User: The target is acyl-CoA thioester hydrolase YbgC from Enterobacteriaceae: MVYHASYVAFYERARTEMLRHHHFSQQVLLAERVAFVVRKMTLEYYAPARLDDMLEVQTEITSMRGTALVFTQRIVNAENTLLNEAEVLIVCVDPTQNEASCAS

The starting nanobody, numbered sequentially like the target, is: QVQLVESGGGLVQPGGSLRLSCAASGFTDPIDVWGWYRQAPGKQRELVARFYSDGSTDYADSVKGRFTISGDNAKNTVYLQMNSLKPEDTAVYYCNARIIFRGGIIISIDYWGQGTQVTVSS

A model of the two together, with the target as the first chain:
């Protein structure tokens, strides 16, 4: 059985990959020192995963408004069975100013 | 900035044909899987076709033999040739680009276009 906190870490890794390389201009991320902070995460647990399962974390942005992003993420096994689903509210911040735009 | 832009939708009579295009821009990694999905009013979005980087394809049963997905890597574009169109093909068609990172877990990142309307009506 996969430990519950492991899903949170898997989801975070997937969001990091998306934000770093494919969602925003890399110049915006580096030049403006934008940080991403989870404000809310809602998880639904549908079925257990076994320790040795090959898991796929599917990630997309389903809403972008000003200083906030909403991610919808899912974890499936090799048979494409839905194991877990998450909705994640991220706020974009400048560490020096407490808010920044999520738009490029 | 990552962007997918669909084109080629419109109104067509039953038995007609349309060709959809989807152009990707702003991607710094190769797109691993292209997809066409569709959503009719009051229904869930459903898969129509996928085009994999190795050239293989998948089709929904309802479109096999009538629709053909193809890709042009040089133009970073995917196409959907839709022949023998039926009223039940009426929907908004969405382009999907999936990027996959493989490791201890598989990470799939999905990008979507804005959609293009296809209406098959006499």

Advisor: All structures and effects here are computed predictions, assessed at the interface rather than measured.

User: Binder D29 touches target H22, F101 touches E17 and H22, I105 touches F10 and R13, and Y111 touches M18 and H22. How would D29N, F101M, I105L and Y111F change engagement?

Advisor: Predicted engagement is about unchanged, so the starting design remains the parent. L105 adds target L55 and V57, while binder R98 loses its salt bridge to E56. Gains and losses may cancel.

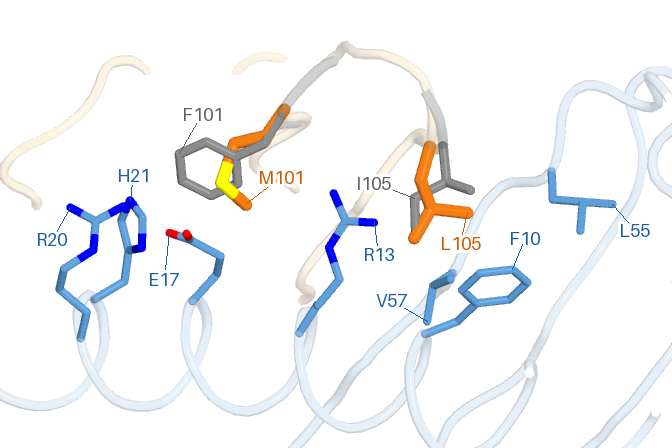
I105L and F101M near target F10, E17 and V57, with old side chains gray, new ones orange and target residues blue. Dashes in these pictures mark polar contacts in a single prediction; some don't hold up in repeat predictions, and the text doesn't count them.

User: Do I106W, S108H and I109R reduce affinity? I106 rests against target M54 and E56, S108 against E56 and Q58, and I109 against E17 and M18.

Advisor: Yes, predicted affinity falls sharply, and no reliable pose emerges. In the parent, binder 106 and 108 pair backbones with the target's L55–T59 strand, which bulkier side chains might disrupt.

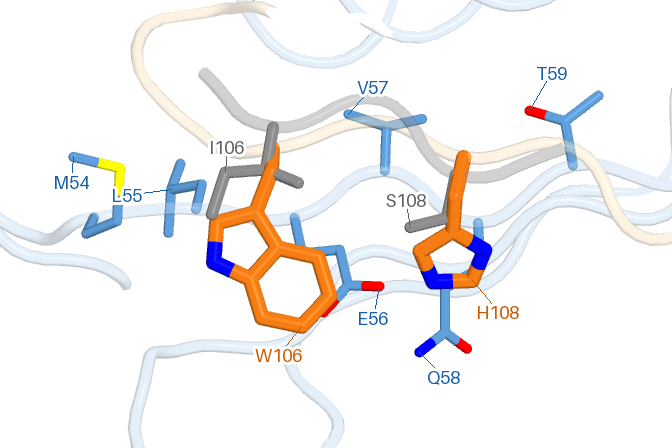
I106W and S108H laid onto the parent's pose, beside target M54–T59.

User: What is the expected effect of G103L, I105L and I106M? G103 grazes target M54, I105 meets F10 and R13, and I106 meets M54 and E56.

Advisor: They are expected to diminish binding. L103 reaches target R13 and E17, but L105 loses R13 and M106 loses M54. Backbone pairing survives, suggesting that side-chain fit matters too.

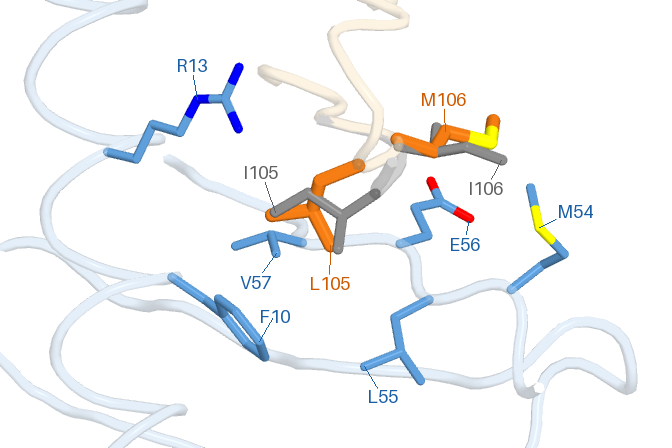
I106M and I105L near target F10, R13 and M54.

User: Assess whether F101I, G104A, I106D and S108T damage binding. F101 contacts target E17 and H22, G104 brushes M54, and I106 and S108 share E56.

Advisor: They do; modelled binding suffers. T108 keeps the hydrogen bond to target E56, but I101 loses H22 and D106 loses M54. Placing aspartate against E56 may also cause repulsion.

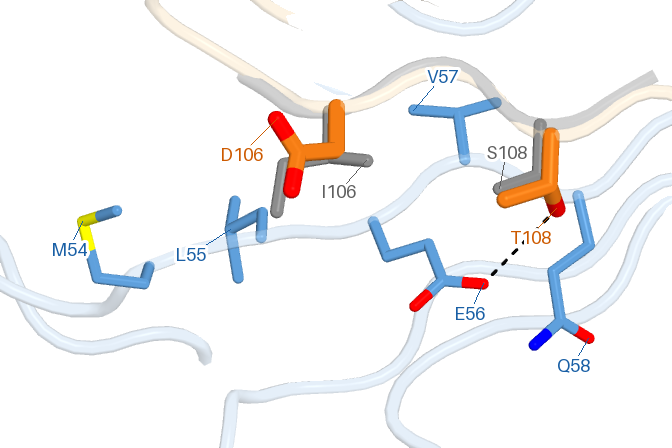
S108T and I106D near target M54, E56 and Q58.

User: Imagine the parent with only R98S and I107R. R98 forms a salt bridge with target E56, and I107 lies against R13 and A14. How would affinity compare?

Advisor: Predicted affinity is far lower, with no dependable pose. Arginine may be repelled by target R13, and serine cannot form the salt bridge, but neither replacement is isolated.

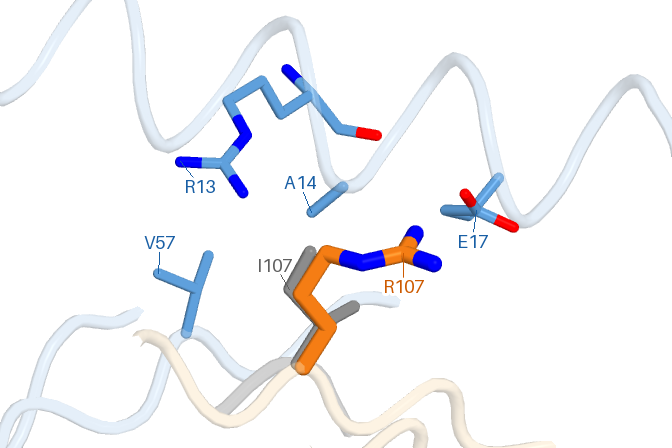
I107R laid onto the parent's pose, near target R13 and A14.

User: How would I99F and D110Y change engagement? I99 touches target H22, and D110 pairs backbones with T59.

Advisor: They strengthen predicted engagement, and this mutant becomes the parent. Both contacts persist, and Y110 adds target Q58. The added packing, or removing a negative charge near target E60, may help, though F99 could also contribute.

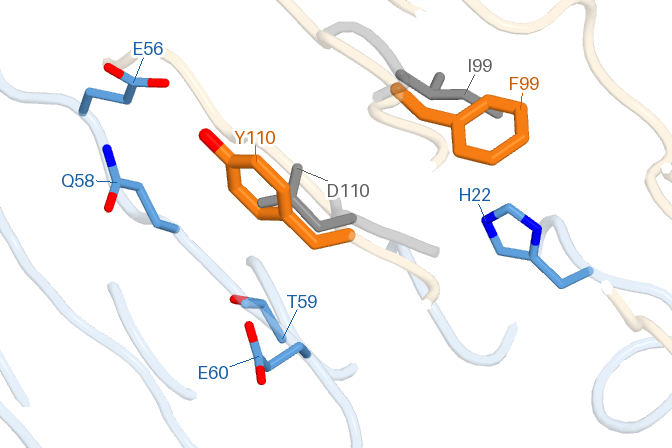
D110Y and I99F near target H22, Q58 and E60.

User: Do F101L, G104A and I109L reduce affinity? F101 now only grazes target E17, G104 brushes M54, and I109 contacts E17 and M18.

Advisor: No, predicted affinity increases, making this the parent. L101 settles against target E17, while A104 and L109 keep their predecessors' contacts. The leucines may fit the target helix better.

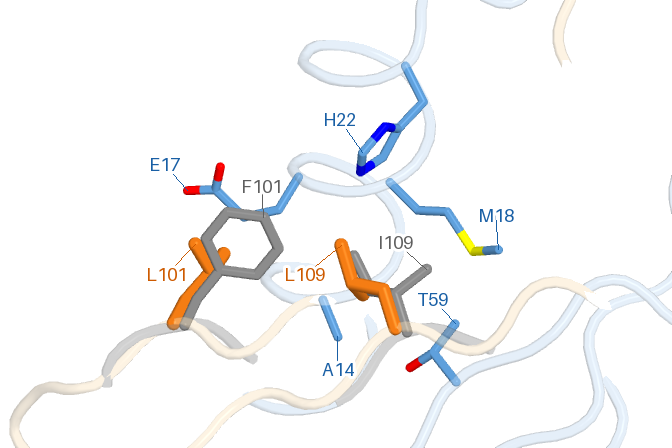
I109L and F101L near target E17 and M18.

User: Briefly, what should F27W, L109I and Y111I do? F27 touches target H22, L109 touches E17 and M18, and Y111 touches M18 and H22.

Advisor: They are expected to diminish binding greatly. W27 moves to target H21, I109 loses E17, and I111 loses both packing and a hydrogen bond with M18. Poorer coverage of the helix is a plausible cause.

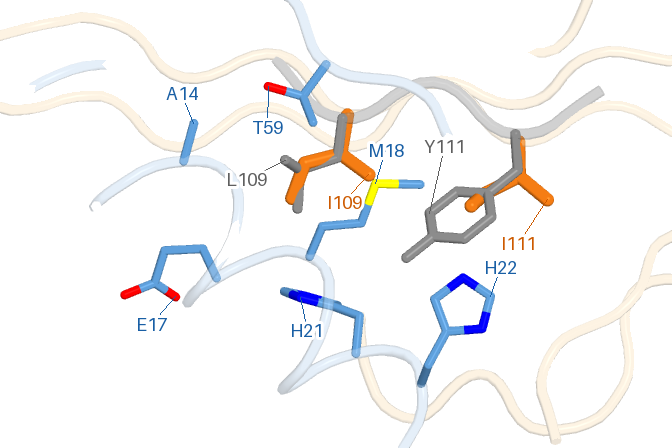
L109I and Y111I near target E17, M18 and H22.

User: Assess whether R98K, L101I and A104P damage binding. R98 pairs with target E56, L101 contacts E17, and A104 skims M54.

Advisor: They don't; predicted binding is about stable, and the parent stays. All these contacts persist, probably because lysine keeps the charge, isoleucine stays hydrophobic, and binder 104 hardly participates.

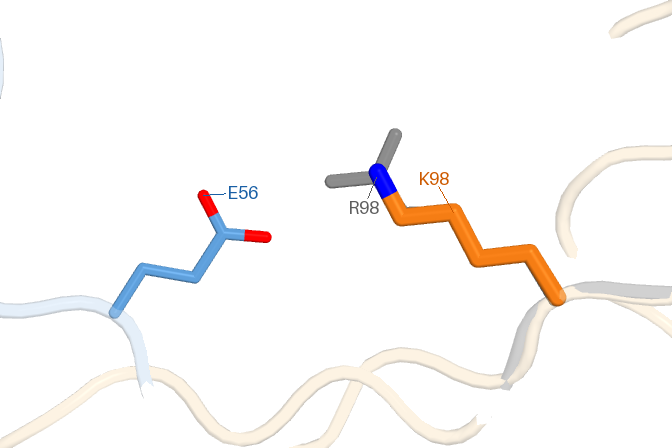
R98K beside target E56.

User: Imagine the parent with D29Y, I106R and Y110R. D29 grazes target H21 and H22, I106 contacts M54 and E56, and Y110 contacts Q58. How would affinity compare?

Advisor: Computed affinity is much lower. R106 gains a salt bridge to target E56 but loses M54, and binder F27 and F99 lose H22. The charge pair apparently cannot offset the lost packing.

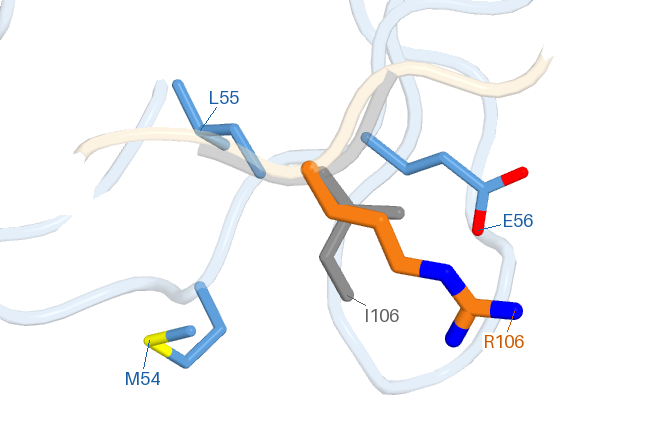
I106R near target M54, L55 and E56.

User: How would T28I, S108W and Y110H change engagement? T28 hydrogen-bonds to target H21's backbone, S108 to E56, and Y110 rests on Q58.

Advisor: They greatly weaken predicted engagement, leaving no trustworthy pose. Tryptophan may be too large for serine's place along the strand, although the other replacements could share responsibility.

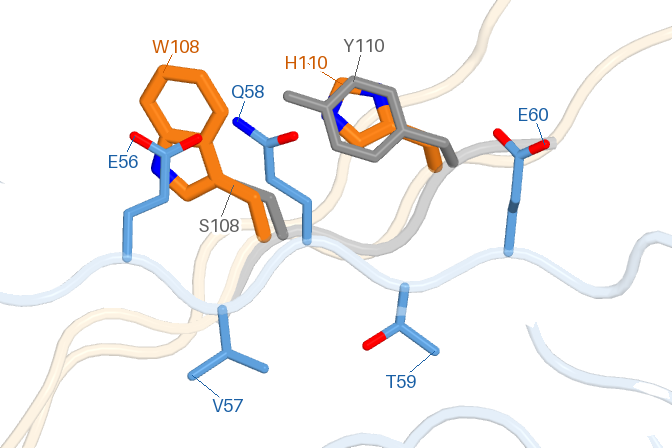
S108W and Y110H laid onto the parent's pose, beside target E56–E60.

User: Do D32N, F99I, I105P and Y111W reduce affinity? D32 has no steady contact, F99 touches target H22, I105 touches F10, and Y111 touches M18 and H22.

Advisor: No, predicted affinity rises, and this mutant becomes the parent. W111 spans target M18, H21 and H22, hydrogen-bonding to H22, while P105 adds L55 and V57. Binder Q1 and V2 gain backbone bonds to target H23 and H22, respectively. This broader coverage may outweigh the H22 packing lost at binder 27 and 99.

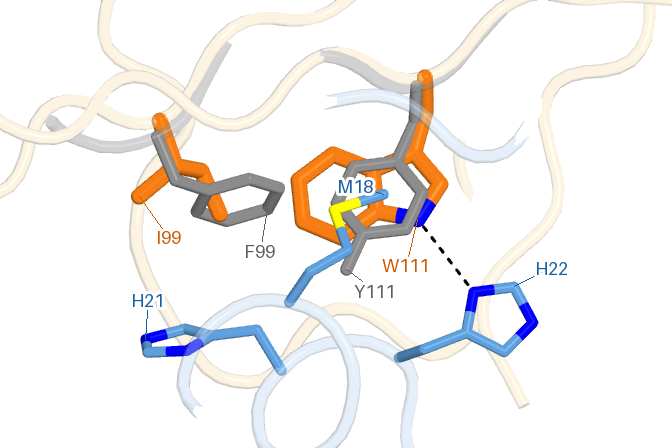
Y111W and F99I near target M18, H21 and H22.

User: What is the expected effect of R98G and I99D? R98 now lacks a steady contact, and I99 only brushes target H21.

Advisor: Binding is expected to drop steeply. D99 hydrogen-bonds to target H21, but the pose shifts and binder Q1 and V2 lose their backbone bonds. The replaced residues may support the binding loop's shape.

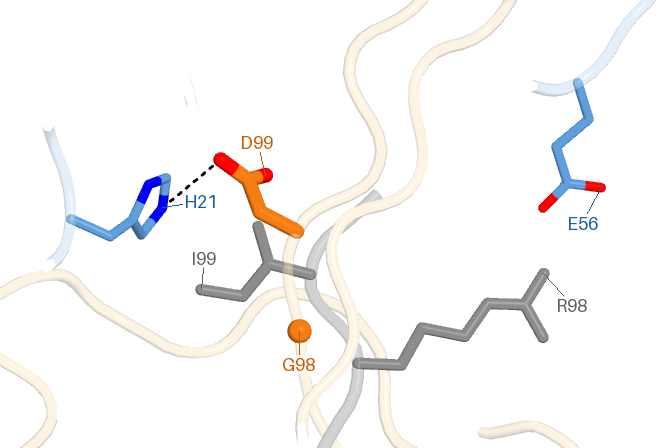
I99D and R98G with target H21 and E56.

User: Assess whether D29H, I106L, S108R and L109R damage binding. D29 bonds to target H21, I106 and S108 line the strand, and L109 contacts E17, M18 and H21.

Advisor: They do; predicted binding suffers badly, with no reliable pose. Long, charged arginines may crowd the strand and helix, despite the target's nearby glutamates.

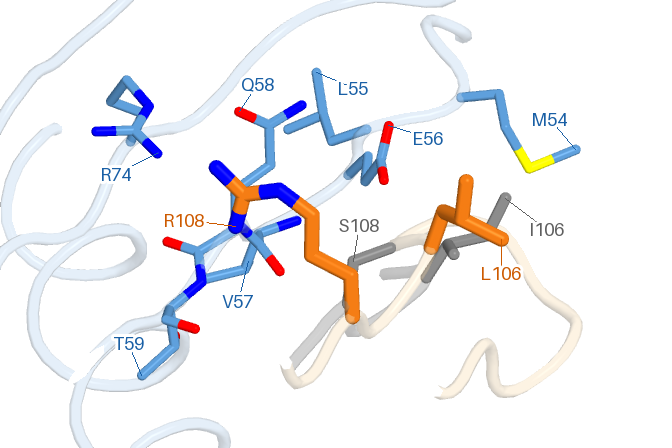
S108R and I106L laid onto the parent's pose, near target M54, E56 and R74.

User: Imagine the parent with G26P, R98K, P105S and L109I. G26 grazes target H23, R98 has no steady partner, P105 touches F10, L55 and V57, and L109 touches E17, M18 and H21. How would affinity compare?

Advisor: Modelled affinity is far lower. P26 settles on target H23, but S105 makes only glancing contacts, I109 loses E17, and binder W112 loses its bond to E60. Polar serine probably suits proline's hydrophobic patch poorly, though its share is uncertain.

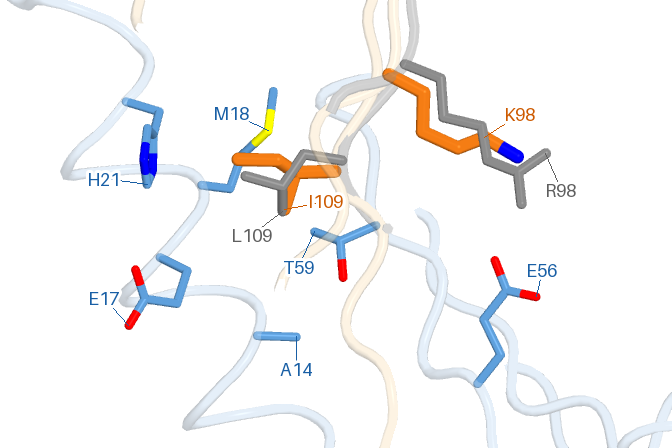
L109I and R98K near target E17, M18 and E56.

User: How would G26S, T28A, I99K and L109Y change engagement? G26 skims target H23, T28 bonds to it, I99 grazes H21, and L109 contacts E17, M18 and H21.

Advisor: They weaken predicted engagement severely. Y109 reaches target A14, H22 and T59, but A28 loses H23, and binder Q1 and V2 lose H22. The larger ring may gain its contacts by displacing others.

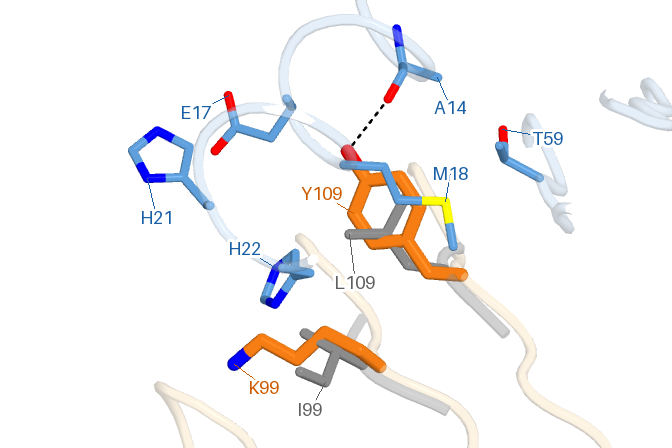
L109Y and I99K near target A14, M18 and H22.

User: Which design is best overall?

Advisor: The parent carrying D32N, F101L, G104A, I105P, I109L, D110Y and Y111W, with I99 restored, is predicted to bind far better than the start: QVQLVESGGGLVQPGGSLRLSCAASGFTDPINVWGWYRQAPGKQRELVARFYSDGSTDYADSVKGRFTISGDNAKNTVYLQMNSLKPEDTAVYYCNARIILRGAPIISLYWWGQGTQVTVSS

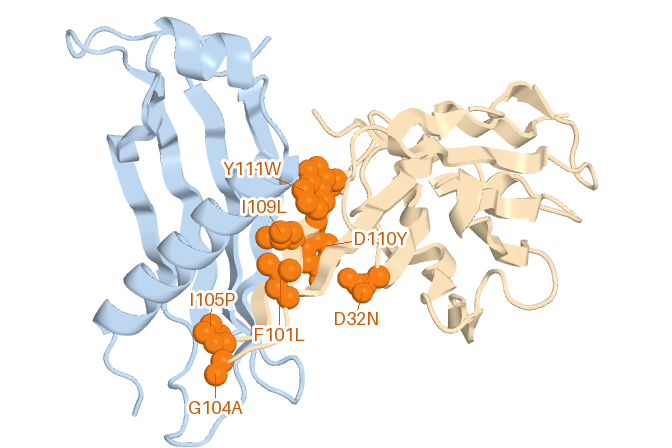
The final complex, with the target pale blue, the binder pale orange and side chains that differ from the start as orange spheres.

User: What does this target want from a binder?

Advisor: The predictions favor a CDR3 loop whose residues 106, 108 and 110 pair backbones with target L55, V57 and T59. Along that strand, they favor isoleucine at binder 106 against M54, a small hydroxyl side chain at 108 for E56, and tyrosine at 110 against Q58.

Hydrophobic binder residues cover the neighboring surface: P105 on target F10, I107 on R13 and A14, L101 and L109 around E17, and aromatic W111 across M18, H21 and H22. Binder Q1, V2, T28 and D29 add hydrogen bonds to target H21–H23, and W112 adds one to E60.

The predictions disfavor bulk at binder 108, charge at 99, 106, 107 or 109, tyrosine at 109, serine at 105 and losing the ring at 111. Because the replacements come in groups, each preference remains an inference.